The target is a predicted transcriptional regulator from Brevibacterium.

Target sequence: MTHDDDRGRASAPIRLGALEKQVMGLLWDHEPLTVRQIIELSQTEPAYTTIATVLTNLERKGLVSRERRGRSVLHAPLVSREQHTARTMQAALIDGGDRAASILHFVEGIDAADVRLLRNYLDSKDAAE

Starting minibinder sequence: SNKKTIRRTFFGKIVELSMEEFEEFAEAVMQFIFNNGDKLSKEEIAYMIKFLDEAFEELKALQ

The two are predicted to dock like this:
């Protein structure tokens, strides 16, 4: 296990701590939100600066944008929950080494109708320029 | 009309803030910390964080 070198690497995989995951979930469900609104939606009532720091970290990771509206700053996710899940799976595939086995396992979890929709989508994407 | 405000001292100056003014102020302070953290002492950063968190709690109690 070689996780000691995660800090500061520009190409490191996106890793989210527990609070970062919670905040991303709130943003995906309720965007856009101020810091105050995130705290109000949180069941743990975190400190103001804790959430502000989490949001800055998420922004640096490319997951959250901010927009000033009057005196307020609103935060919104830059990527959908689905896109984030896909990026996490793609990073695990690269790290894990067996891309074909992972893809087959994912496909086996989808029913036949969904597989055909996926194949049709991939075929149309390949034909479109 | 009268807004609910707090009065606190920040680096020797009295600031009076409604919740909306606090949000604007807090954004500026947090940006300042992130942009200048390498030029600030740990004590200055801790002071600013404590000010913001206490001011927010006081304003929240007024709402």
């Amino acid at each position: 296990m070689t996780h000691d070198d995660d800090r500061g690497r520009a190409s490191a995989p996106i890793r989210l701590g527990a609070l970062e995951k919670q905040v991303m979930g709130l943003l995906w469900d309720h965007e856009p939100l101020t810091v105050r609104q995130i705290i109000e939606l949180s069941q743990t009532e975190p400190a103001y600066t804790t959430i502000a720091t989490v949001l800055t970290n998420l922004e640096r990771k490319g997951l959250v944008s901010r927009e000033r509206r009057g005196r307020s700053v609103l935060h919104a996710p830059l990527v959908s929950r689905e896109q984030h899940t896909a990026r996490t799976m793609q990073a695990a595939l690269i790290d894990g080494g067996d891309r074909a086995a992972s893809i087959l396992h994912f496909v086996e979890g989808i029913d036949a109708a969904d597989v055909r929709l996926l194949r049709n989508y991939l075929d149309s994407k390949d034909a479109a320029e | 009309s009268n807004k609910k405000t707090i009065r606190r001292t920040f680096f020797g100056k009295i600031v009076e803030l409604s919740m909306e003014e606090f949000e604007e102020f807090a954004e500026a302070v947090m940006q300042f910390i992130f942009n200048n953290g390498d030029k600030l002492s740990k004590e200055e950063i801790a002071y600013m964080i404590k000010f913001l968190d206490e001011a927010f709690e006081e304003l929240k109690a007024l709402q």

All structures and binding effects described here are computed predictions, not measurements.

The thing to know about E to V at position 23 of the binder is that it weakens the predicted interaction. E23, in the first helix, only grazes the target's T34, R36, Y48 and S72. With valine there, the binder has no reliable placement on the target, so even a lightly engaged residue may matter.

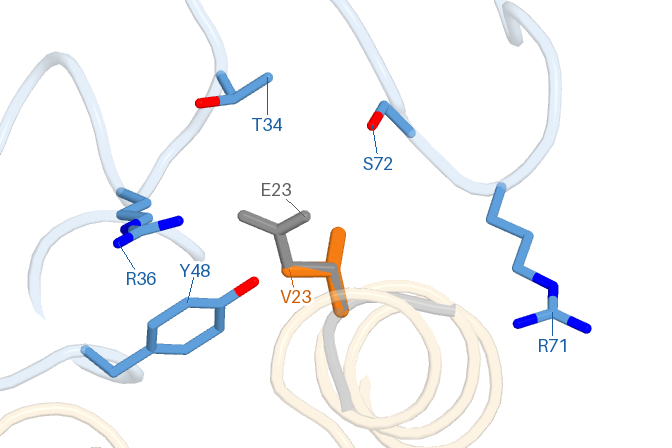
E to V at position 23, laid onto the parent's pose, with the old side chain gray, the new one orange and target T34, R36, Y48, R71 and S72 blue. Dashes in these pictures mark polar contacts in a single prediction; a bond that most other predictions lack is treated as absent in the text.

The mutant with E to N at position 23 is expected to lose affinity. Asparagine is polar, unlike valine, yet it also leaves the binding position uncertain. Both replacements are shorter than glutamate and neutral, which suggests that reach or negative charge is useful near the target's R36.

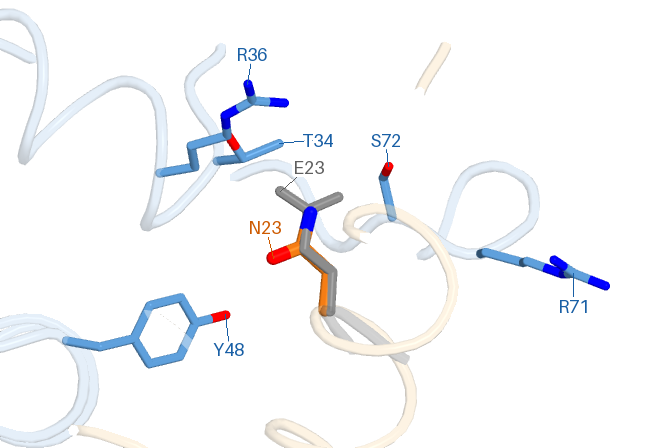
E to N at position 23, laid onto the parent's pose, with target T34, R36, Y48, R71 and S72.

With F to V at position 22, the binder is predicted to associate less readily than the parent sequence. F22, in the first helix, rests against the target's Y48. The mutant has no dependable pose, perhaps because a small, branched valine cannot cover a tyrosine ring as phenylalanine does.

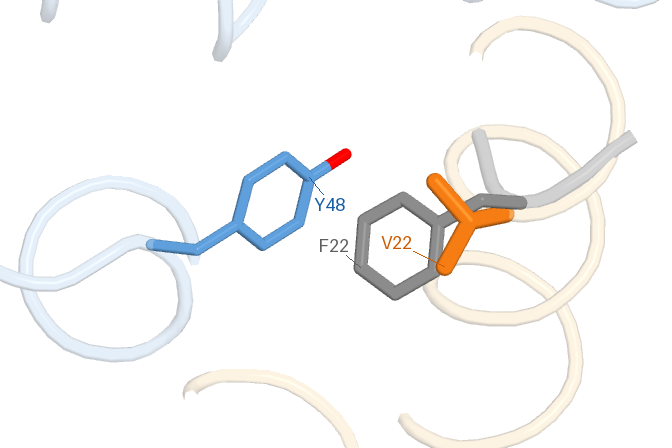
F to V at position 22, laid onto the parent's pose, with target Y48.

For F to L at position 22, the predicted call is reduced binding. Leucine offers more hydrophobic bulk than valine, but again no clear complex emerges. The target's Y48 seems to prefer a large, flat aromatic partner here.

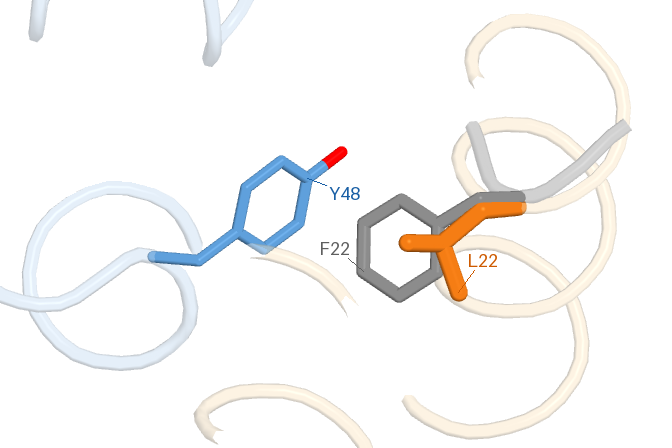
F to L at position 22, laid onto the parent's pose, with target Y48.

Pairing E to Q at position 23 with E to Y at position 24 weakens the modelled interaction. In the parent sequence, E24 lies against the target's R71 and forms a salt bridge with it. The mutant removes neighboring negative charges and cannot be placed with confidence, though neither mutation can be blamed alone. The starting design remains the parent sequence.

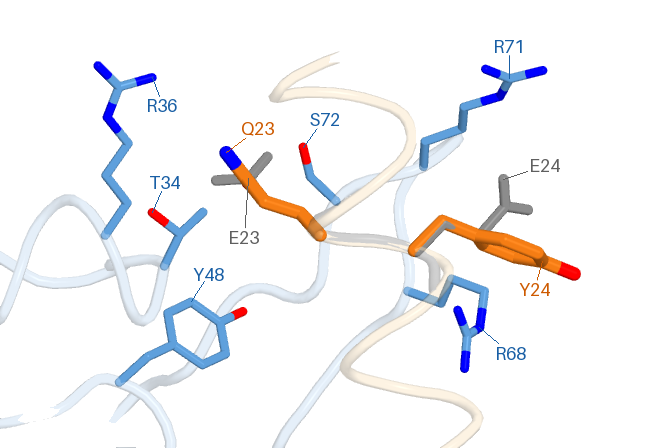
E to Q at position 23 and E to Y at position 24, with target T34, R36, Y48, R68, R71 and S72.

The mutant with K to E at position 13 is expected to gain a great deal of affinity. This position, in the binder's second strand, has no lasting contact with the target before or after, so direct contacts do not explain the result. Elsewhere, the binder's E23 gains a salt bridge to the target's R36. Swapping a positive charge for a negative one may suit this arginine-rich site from a distance. This mutant becomes the parent sequence.

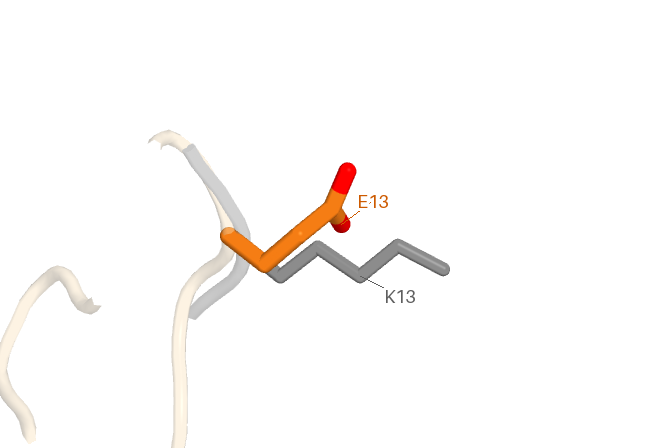
K to E at position 13, with no target residue close enough to draw.

With M to E at position 19, the binder is predicted to associate less readily. M19, in the first helix, leans on the target's R36, and glutamate keeps that contact while adding a salt bridge. However, the binder's E23 loses its own bridge to R36 and instead touches and hydrogen-bonds to the target's S72, while the binder's E20 meets the target's R71. The glutamates at 19 and 23 may be competing for the same arginine.

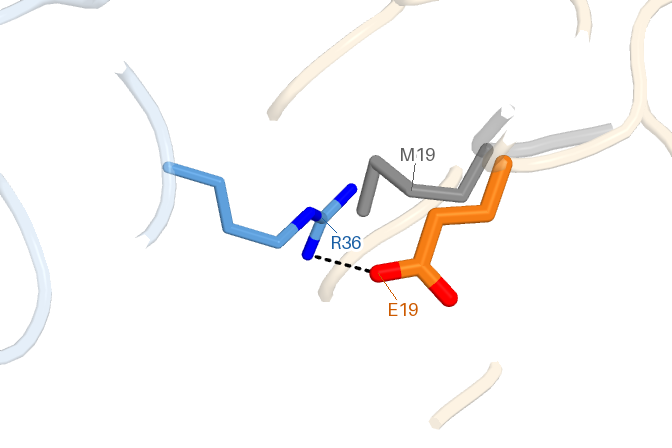
M to E at position 19, with target R36.

For E to Y at position 27, the predicted call is sharply reduced binding. E27, in the first helix, forms a salt bridge with the target's R66 and sits against its V73. Tyrosine touches both and hydrogen-bonds to R66, but the charge pairing is gone, as is the bridge from binder E23 to target R36. A neutral hydrogen bond appears to be a poor substitute.

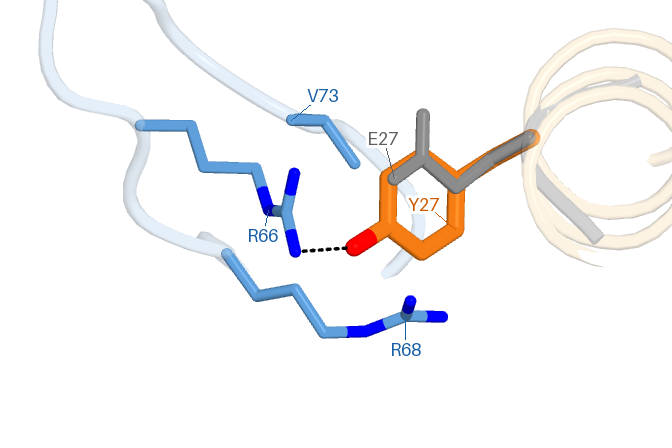
E to Y at position 27, with target R66, R68 and V73.

The main point about E to F at position 24 is that it weakens the computed interaction. Phenylalanine gives up glutamate's packing and salt bridge with the target's R71 and lies against its R68 instead. The binder's F34 gains contact with target T53, but its E23 loses the bridge to target R36. The new packing apparently does not repay the lost charge pairing.

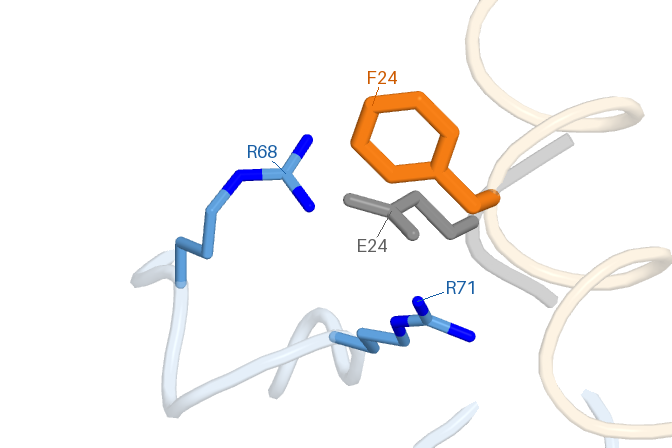
E to F at position 24, with target R68 and R71.

The mutant with E to Q at position 27 is expected to lose much of its affinity. Glutamine has nearly the shape of glutamate but cannot form a salt bridge with the target's R66, and the binder finds no convincing position. Together with the tyrosine result, this points to negative charge as the key property at 27.

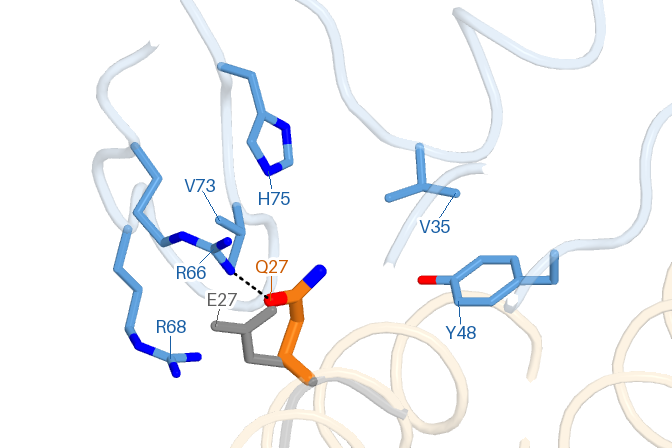
E to Q at position 27, with target V35, Y48, R66, R68, V73 and H75.

With E to D at position 27 and A to K at position 28, the binder is predicted to associate more readily. D27 keeps the salt bridge to target R66 and the contact with V73, and also bridges to target R68. A28 has no consistent contact, and K28 only brushes R68. The binder's E20 and E21 also settle against target R71, and its Q31 against R66. Aspartate's added charge pairing is a plausible cause, but the mutations are not tested separately. Both join E13 in the parent sequence.

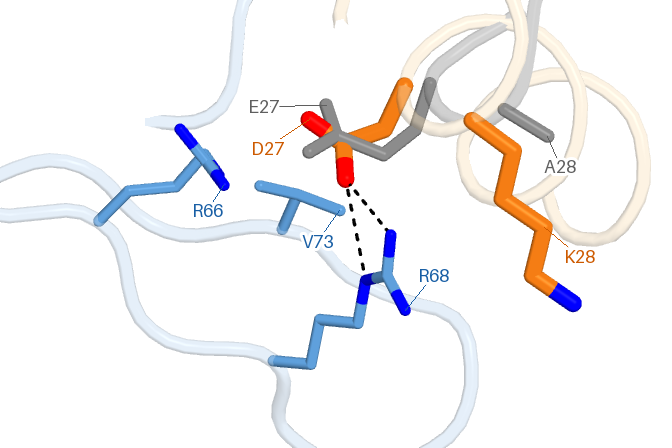
E to D at position 27 and A to K at position 28, with target R66, R68 and V73.

For D to N at position 53, the predicted call is greatly reduced binding. D53, in the second helix, hydrogen-bonds to the backbone of the target's Y48 and T49, and both touches and hydrogen-bonds to the T49 side chain. Asparagine keeps all of this, so the contacts do not account for the loss. A charged carboxylate may accept those hydrogen bonds more strongly, or better suit the positive site.

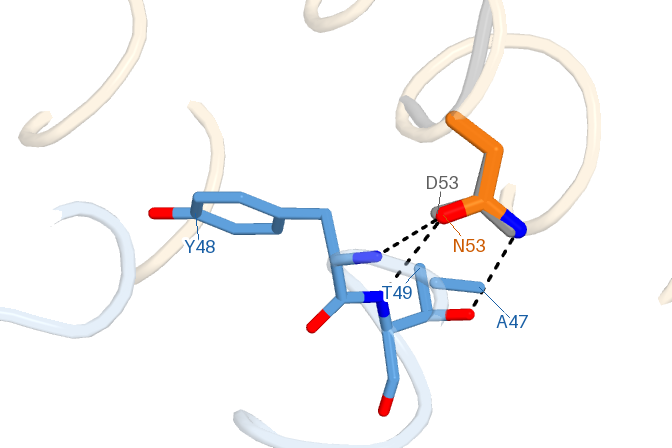
D to N at position 53, with the old binder laid onto the new pose beside target A47, Y48 and T49.

The thing to know about Q to A at position 31 is that it weakens the predicted interaction. Q31, in the first helix, lies against the target's R66, whereas alanine makes no persistent contact. The longer side chain probably helps by covering the arginine that pairs with the binder's D27.

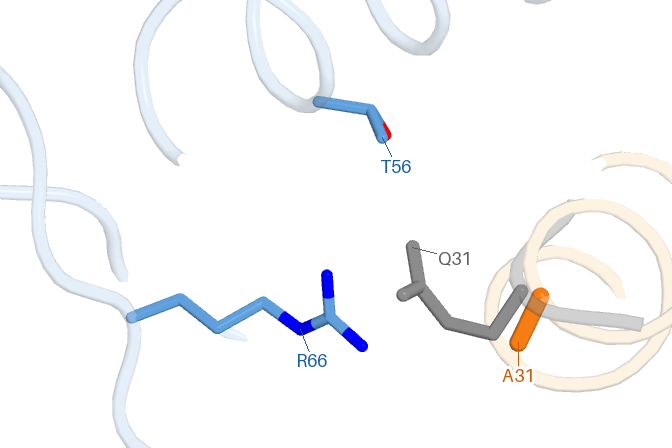
Q to A at position 31, with target T56 and R66.

The mutant with F to L at position 56 is expected to suffer a large drop in affinity. F56, in the second helix, nestles against the target's R36, I39 and Y48. With leucine, the bound arrangement becomes uncertain. As at binder position 22, a smaller aliphatic side chain seems unable to replace a ring.

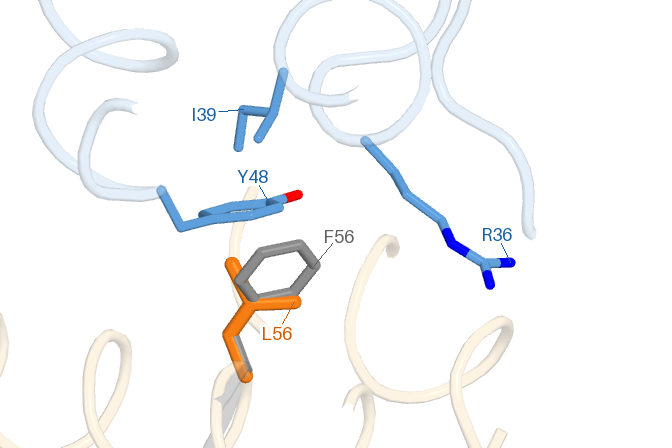
F to L at position 56, laid onto the parent's pose, with target R36, I39 and Y48.

With E to T at position 24 and D to E at position 53, the binder is predicted to associate far less readily, and no trustworthy pose emerges. Threonine lacks the charge that pairs with the target's R71, while glutamate may be too long for aspartate's hydrogen bonds to target Y48 and T49. Either mutation, or both, could be responsible.

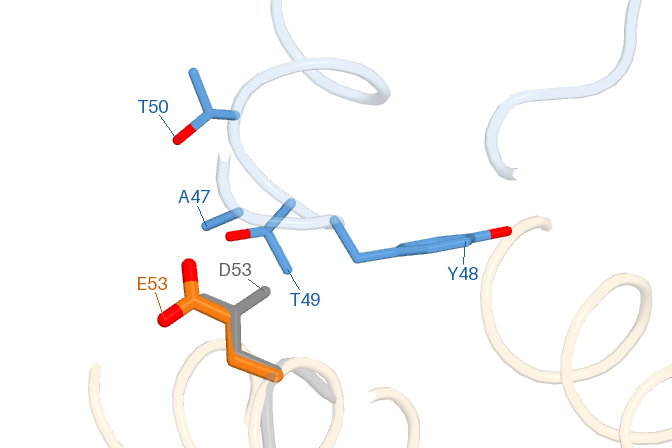
D to E at position 53, laid onto the parent's pose, with target A47, Y48, T49 and T50.

For I to M at position 49, the predicted call is enhanced binding. Both side chains reach from the binder's second helix to rest on the target's T49, so the contacts offer no clear reason. Flexible, unbranched methionine may simply fit that surface more closely. The mutation is kept.

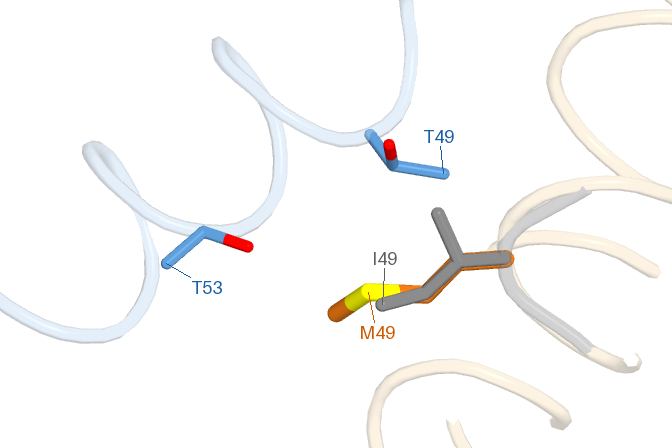
I to M at position 49, with target T49 and T53.

The best design overall carries K to E at position 13, E to D at position 27, A to K at position 28 and I to M at position 49. It is predicted to bind far better than the starting design, with a confidently modelled interface.

Final sequence: SNKKTIRRTFFGEIVELSMEEFEEFADKVMQFIFNNGDKLSKEEIAYMMKFLDEAFEELKALQ

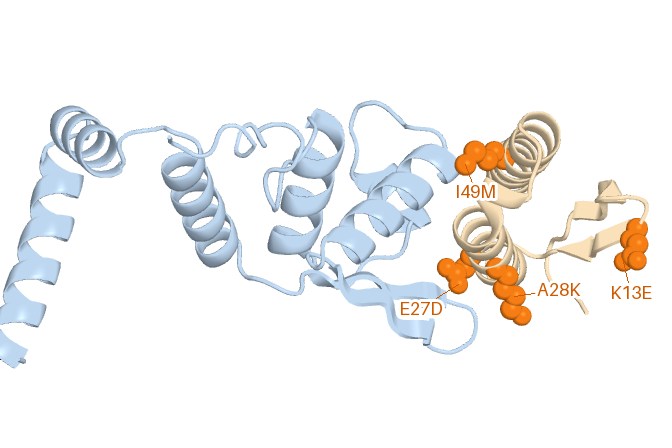
The whole final complex, with the target pale blue, the binder pale orange and side chains that differ from the start as orange spheres.

Against this target, the predictions favor a binder that meets arginines with acidic side chains. The binder's E21 and E24 pair with target R71, and its D27 with target R66 and R68, while its Q31 packs against R66. Glutamate is also preferred at binder position 23, although its bridge to target R36 is not a feature of the final interface, and at position 13, away from the contact surface. The binder's K28 has no demonstrated benefit of its own and sits near the like-charged target R68.

The predictions also favor phenylalanine at binder positions 22 and 56, against target Y48, and aspartate at 53, hydrogen-bonded to target Y48 and T49. Methionine suits binder positions 19 and 49. The binder's A26, M30, F34 and L52 supply further hydrophobic packing along the target's helix, though their importance is untested. The changes to avoid are neutralizing the acids at 23, 24, 27 or 53, trading the rings at 22 or 56 for smaller aliphatic groups, trimming Q31 to alanine, and adding an acid at 19, where a new salt bridge may only displace an existing one.